The target is a BspA family leucine-rich repeat surface protein from a Gemmatimonadota bacterium.

Target sequence: MDRMFEGATSFNQDIGSWDVSKVTEMDRMFYRAPVFNQDLSGWCVSLITTAPTNFDASPTSWVLARPVWGTCPS

Starting binder sequence: GSGSGSSKKKLSKAQNKKVQKDMMKIYKELKDNLDEIDAPVDAIEKDAKAKGLTGPAGKAEVEAKIDKVFAEKKEPLDKPSKKQNKIFDDAKAS

This is the structural model for those sequences.
């Protein structure tokens, strides 16, 4: 799912309930997604043990929680 | 704020799975556009490194140049974003 929402200038949907437990790549997923602001702390990202490169880099309106990398909140 | 709740139900697990699948189809289309951004962005970053633009002010200058690259690709990047929103809107309405 790397770069899936990169440059997504108008995407801000609640994807906090997505099943991403099998995802291994999220590099630049929200890179330059200026309006995205959702709580993703419920994502199971145990397969992604370190923060993806530029996952939410520059600039964002995002103030809610990011995924906790390498964890799976059950 | 005003809360209009007429179509604001959460998607089911099955609806979310379908939404994710449909978004992966758009993602393939988006990747081609993103590959075209990579070359000019890499060139901007290499030029900044060669000039020693590594401090906070240099980073701001690099980001402004990268913003221009994204602005040139605004329509191809914005089009998938609207399709992604439509997929969610259609799922909520079904």
């Amino acid at each position: 799912m790397d770069r899936m929402f990169e440059g997504a200038t108008s995407f801000n949907q609640d994807i906090g309930s997505w099943d991403v437990s099998k995802v291994t790549e999220m590099d630049r997923m929200f890179y330059r997604a200026p309006v995205f602001n959702q709580d993703l702390s419920g994502w199971c990202v145990s397969l992604i043990t370190t923060a993806p490169t530029n996952f939410d880099a520059s600039p964002t309106s995002w103030v809610l929680a990011r995924p906790v990398w390498g964890t799976c909140p059950s | 704020g005003s809360g209009s709740g007429s179509s604001k139900k959460k998607l089911s697990k099955a609806q979310n799975k379908k939404v994710q699948k449909d978004m992966m189809k758009i993602y393939k289309e988006l990747k081609d556009n993103l590959d075209e951004i990579d070359a000019p962005v890499d060139a901007i970053e290499k030029d900044a490194k060669a000039k020693g633009l590594t401090g906070p002010a240099g980073k701001a200058e690099v980001e402004a140049k990268i913003d221009k690259v994204f602005a040139e690709k605004k329509e191809p990047l914005d089009k998938p974003s609207k399709k992604q929103n439509k997929i969610f809107d259609d799922a909520k309405a079904s």

Nothing was measured in a lab: every structure was predicted, and every effect was judged from how the modelled interface was rated.

## Candidate 1: F88M

With F88M, the binder was expected to bind about as tightly as before. On the binder's second helix, F88 had rested against target F11, Q13, I15 and W18. Methionine reached all but W18, while binder D89 gained a hydrogen bond to target Q13. A flexible hydrophobic side chain apparently served as well as the ring, and the starting design remained the current lead.

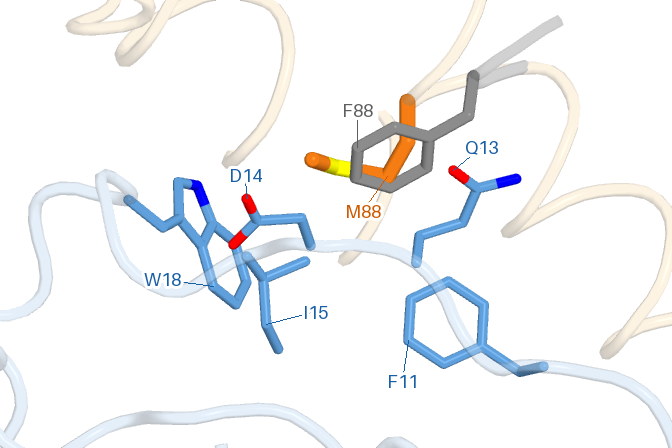
F88M beside target F11, Q13, I15 and W18, with the old side chain in gray, the new in orange and target residues in blue. These views use one predicted model apiece and draw its polar contacts as dashes; some don't hold up in repeat predictions, and the text doesn't count them.

## Candidate 2: Y27R, E63Q, D78E

All told, this variant was predicted to bind no differently, and it was set aside. On the first helix, R27 replaced tyrosine's side-chain hydrogen bond to target D2 with a salt bridge, but covered less of the neighboring surface. Position 63 stayed marginal, and E78 lost the hydrogen bond to target T9. Gains and losses may have offset one another.

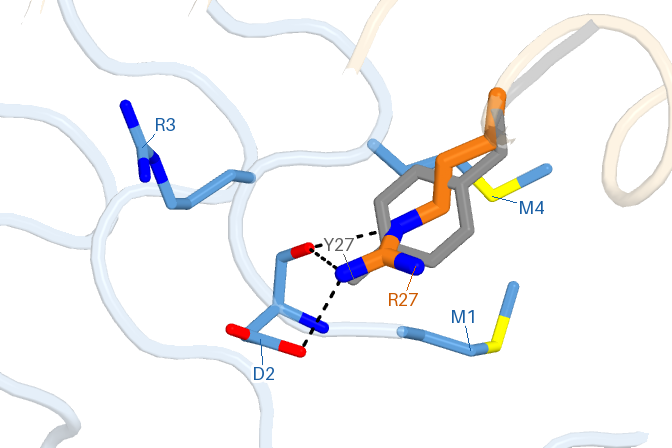
Y27R with target M1, D2, R3 and M4.

## Candidate 3: Q20M

The Q20M variant's predicted engagement with the target remained steady. On the first helix, glutamine had lain against target W18 and hydrogen-bonded to the backbone of target D19. Methionine exchanged that bond for nonpolar contact with target M1, a seemingly even trade that left the current lead in place.

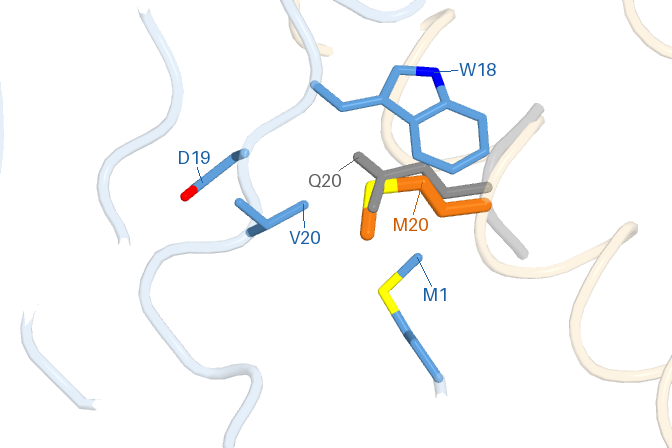
Q20M with target M1, W18, D19 and V20.

## Candidate 4: V19E, F70N

Consider V19E with F70N: computed affinity fell below that of the current lead. On the second helix, F70 had spread across target E6, G7, Y31 and R32, whereas the small, polar asparagine only grazed R32. Binder E19 gained a hydrogen bond to target W18. Losing the broad aromatic contact probably outweighed that gain, though neither substitution was tested alone.

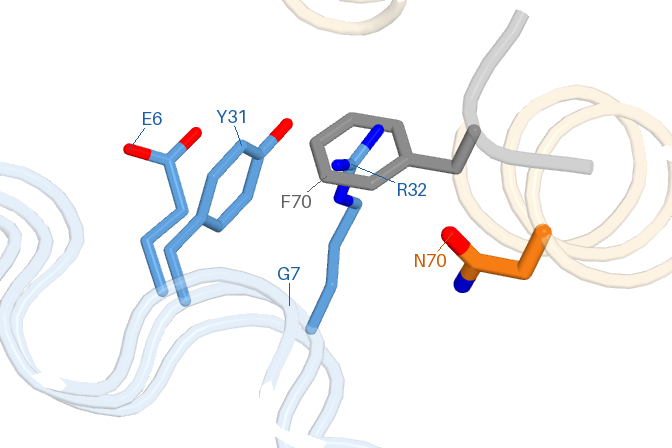
F70N with target E6, G7, Y31 and R32.

## Candidate 5: D78T, S81L

In the prediction, D78T with S81L amounted to a neutral change, and neither was kept. Both sat on the second helix. T78 lost the hydrogen bond to target T9, and L81 retained contact with target A8 but gave up serine's bonds to target S10 and F11. The contacts did not explain why these losses cost so little.

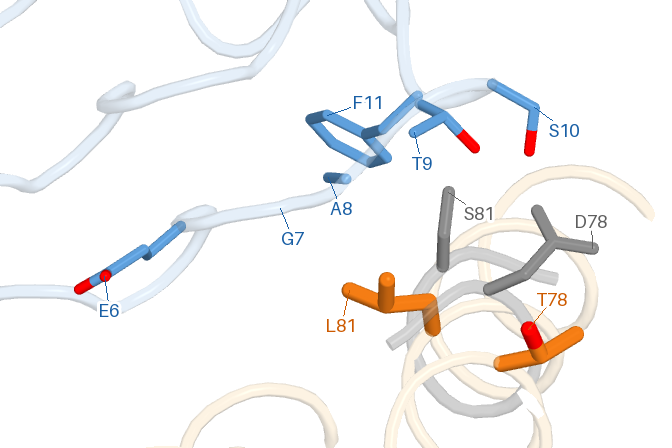
S81L and D78T beside target residues E6 through F11.

## Candidate 6: P80Y

With P80Y, the binder was expected to bind more tightly, and this became the current lead. Neither residue made lasting contact with the target, although binder D42 gained a salt bridge to target R28. Proline lacks the backbone hydrogen needed for helical bonding, so removing it may have steadied the second helix.

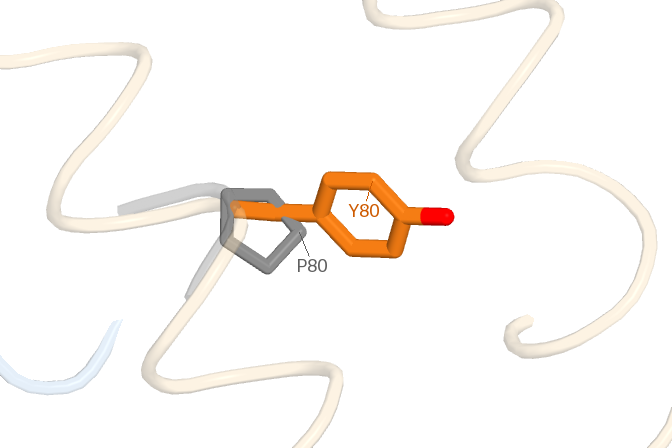
P80Y, with no target residue near enough to draw.

## Candidate 7: L30F, F88M

All told, this pair was predicted to bind more strongly, and both substitutions were carried forward. On the first helix, L30 had brushed target M4, while F30 made no consistent contact. M88 again lay against target F11, Q13 and I15. Elsewhere, binder Y80 gained a hydrogen bond to the target M4 backbone, D89 bonded to target Q13, and binder K10 paired with target D14. Since F88M alone had been neutral earlier, the benefit may have depended on F30 or Y80.

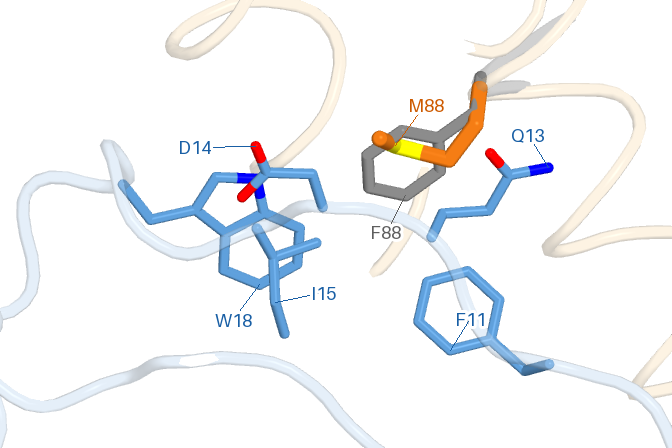
F88M with target F11, Q13, D14, I15 and W18.

## Candidate 8: S2P, Q20M, K92R

This variant's modelled engagement with the target intensified greatly, making it the current lead. Binder position 2, in the opening loop, stayed clear of the target. M20 now nestled against target M1, W18 and D19, and R92 preserved lysine's hydrogen bond to target Q13. Wider nonpolar coverage may have helped, but Q20M alone had been neutral, and the contacts did not account for so large a gain.

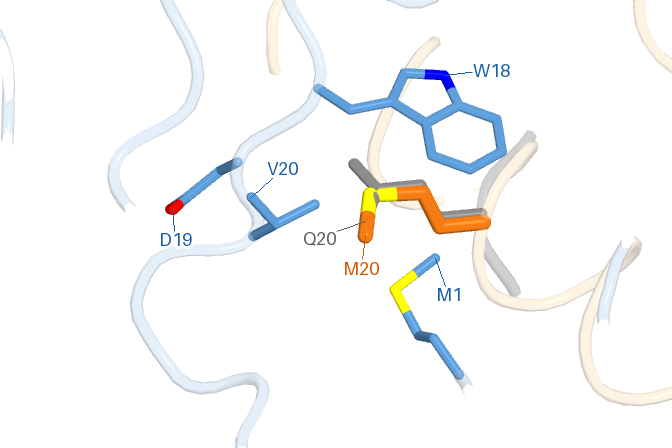
Q20M beside target M1, W18, D19 and V20.

## Candidate 9: L77E, S81K

Consider L77E with S81K: predicted affinity dropped sharply relative to the current lead. On the second helix, L77 had covered target G7, while glutamate only skimmed G7 and the like-charged E6. K81 lost serine's hydrogen bonds to target T9, S10 and F11. Because S81L had shed similar bonds without evident cost, the new charges or the lost leucine contact may have mattered more.

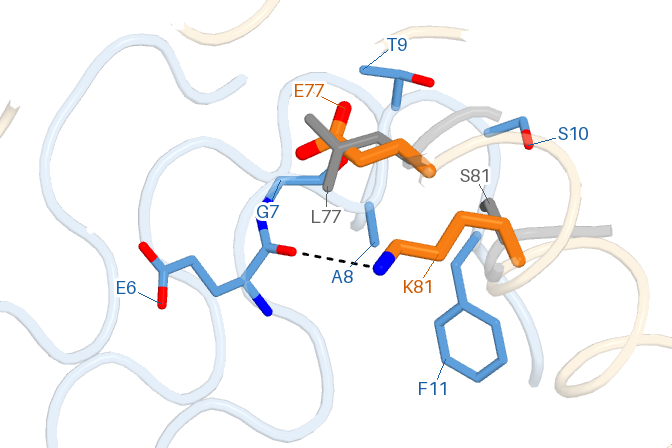
S81K and L77E beside target residues E6 through F11.

## Candidate 10: P2F, D42G, D67M

In the model, these substitutions were a major setback and were dropped. Binder F2 remained away from the target, but G42 lost the salt bridge to target R28, and M67 lost the one to target R32. Removing an acidic anchor from each helix was the likeliest cause, and glycine may also have loosened the first helix.

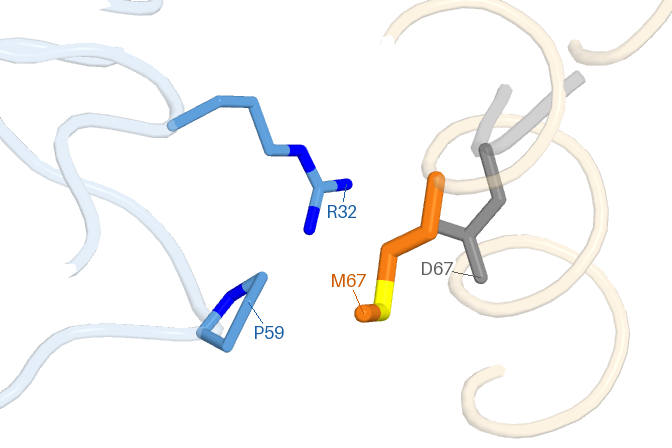
D67M with target R32 and P59.

## Candidate 11: E61L

With E61L, the binder was expected to bind just as tightly, so the current lead stood. Neither glutamate nor leucine at this second-helix position engaged the target, which fitted the lack of effect.

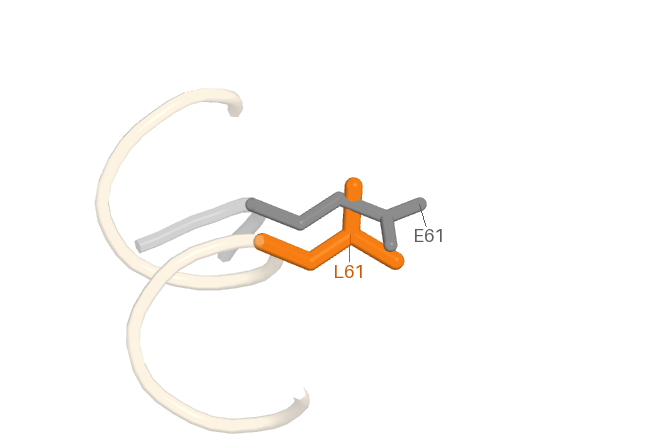
E61L, with no target residue close enough to show.

## Candidate 12: M20V, D35E, D67W

All told, this variant was predicted to bind far more weakly than the current lead. The shorter V20 still touched target M1 and W18 but no longer D19. E35 lost aspartate's salt bridge to target R3 despite carrying the same charge. W67 lay against target R32 and P59 without pairing with the arginine's charge, suggesting that added bulk could not offset the combined losses.

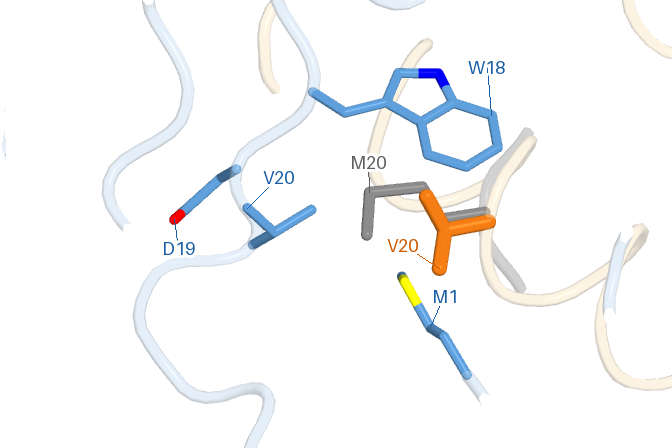
M20V with target M1, W18, D19 and V20.

## Candidate 13: G3D, D67E, M88A

This variant's predicted engagement with the target faded, and it was not retained. Binder position 3, in the loop, made no steady contact either way. E67 scarcely met target R32, so the extra methylene apparently misplaced its charge. A88 touched only target Q13, leaving the hydrophobic F11 and I15 out of reach. Either loss could have contributed.

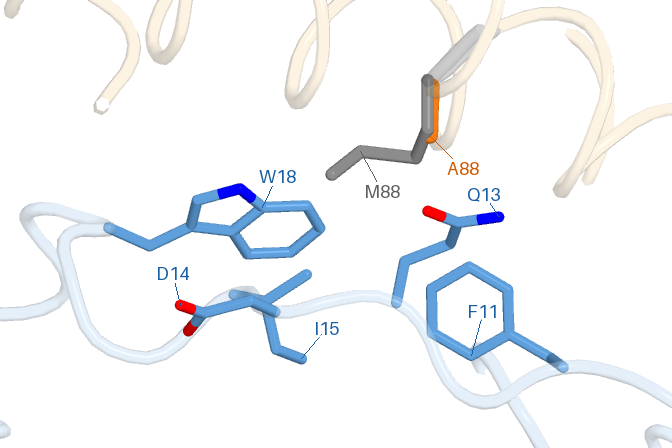
M88A with target F11, Q13, D14, I15 and W18.

## Candidate 14: E63K, N85E

Consider E63K with N85E: modelled affinity was lower than for the current lead. There, binder E63 formed a salt bridge with target R32, and lysine put a positive charge beside that arginine instead. E85 still bonded to target Q13 but lost asparagine's bonds to target S10, plausibly because a carboxylate cannot donate hydrogen bonds as an amide does.

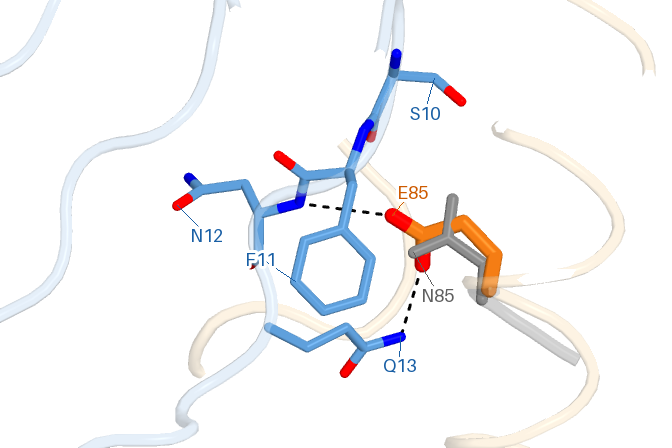
N85E with target S10, F11, N12 and Q13.

## Candidate 15: D35E, S81P

By prediction, D35E with S81P was a severe setback, and the current lead stayed. E35 again failed to pair with target R3. P81 kept contact with target A8 but lost serine's hydrogen bonds. Given the earlier tolerance of leucine here, helix distortion by proline or the missing salt bridge offered likelier explanations than those bonds alone.

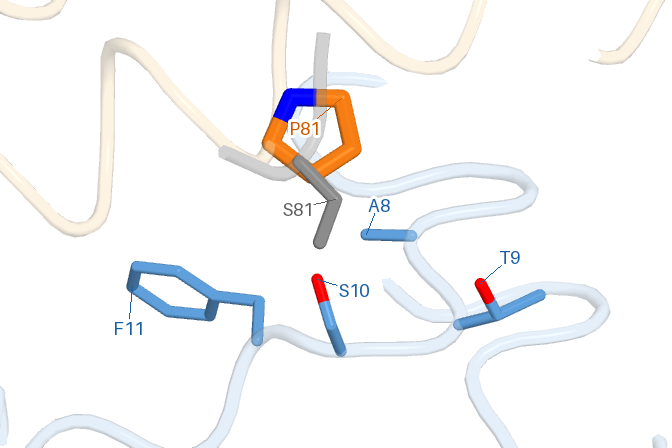
S81P with target A8, T9, S10 and F11.

## Candidate 16: D67N, F70H, N85I

With these substitutions, the binder was expected to bind much less tightly, and none was kept. N67 reduced the salt bridge with target R32 to a hydrogen bond. H70 touched only R32, abandoning target E6, G7 and Y31. I85 rested on target S10 and F11 but could not hydrogen-bond through its side chain. The decline probably reflected several weakened contacts along the second helix.

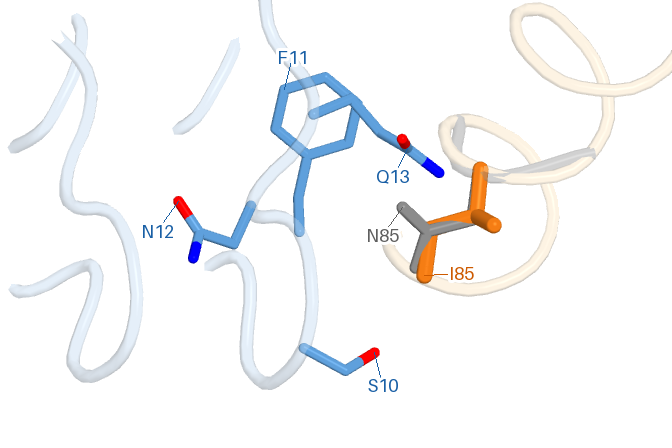
N85I with target S10, F11, N12 and Q13.

## Candidate 17: I26L, K28E, E61L

All told, this variant was predicted to bind more strongly and became the current lead. None of these binder positions held a target contact before or after, so direct interactions did not explain the gain. E61L alone had been neutral. Leucine's greater helix preference at 26, or the charge reversal at 28, may have helped the first helix indirectly.

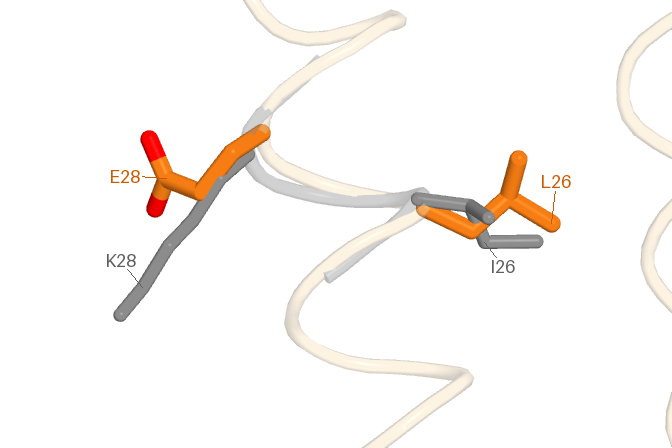
I26L and K28E, with no target residue near enough to draw.

## The final design

Candidate 17 was the best overall, with a confidently modelled interface and far stronger predicted binding than the start. It carried S2P, Q20M, I26L, K28E, L30F, E61L, P80Y, F88M and K92R.

Final binder sequence: GPGSGSSKKKLSKAQNKKVMKDMMKLYEEFKDNLDEIDAPVDAIEKDAKAKGLTGPAGKALVEAKIDKVFAEKKEPLDKYSKKQNKIMDDARAS

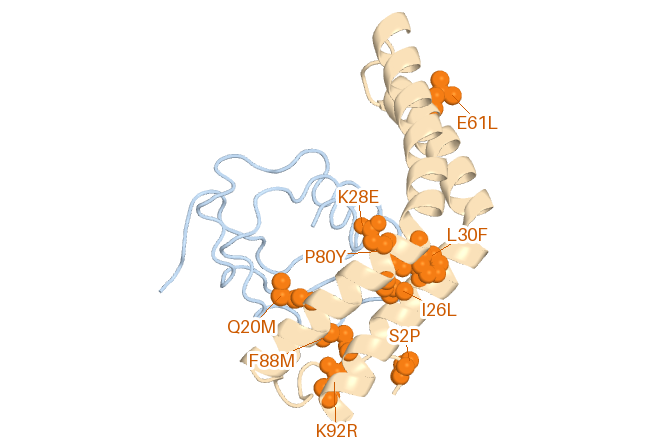
The final complex, with the target in pale blue, the binder in pale orange and side chains that differ from the start as orange spheres.

## What the predictions favored

The predictions favored acidic side chains facing the target's arginines: binder D35 and D38 at target R3, D38 and D42 at target R28, and E63 and D67 at target R32. Length seemed to matter too, as glutamate at 35 or 67 lost the salt bridge.

Hydrophobic coverage came from binder M20 and M23 around target M1, M4, F5, F11 and W18, from F70 across target G7, Y31 and R32, and from L77 on target G7. At binder position 88, methionine or phenylalanine suited target F11 and I15. Polar binder residues S81, Q84, N85, D89 and R92 bonded to the target's loops between M4 and Q13, although leucine at 81 was tolerated in an early design.

The predictions disfavored variants that removed the acidic anchors, put lysine beside target R32, gave binder position 70 a smaller polar residue or 88 an alanine, or placed lysine or proline at 81. These changes all came in combinations, so their individual costs remained uncertain. The one gain from a lone substitution came from replacing a proline within a helix, which suggested that the binder's own shape also deserved attention.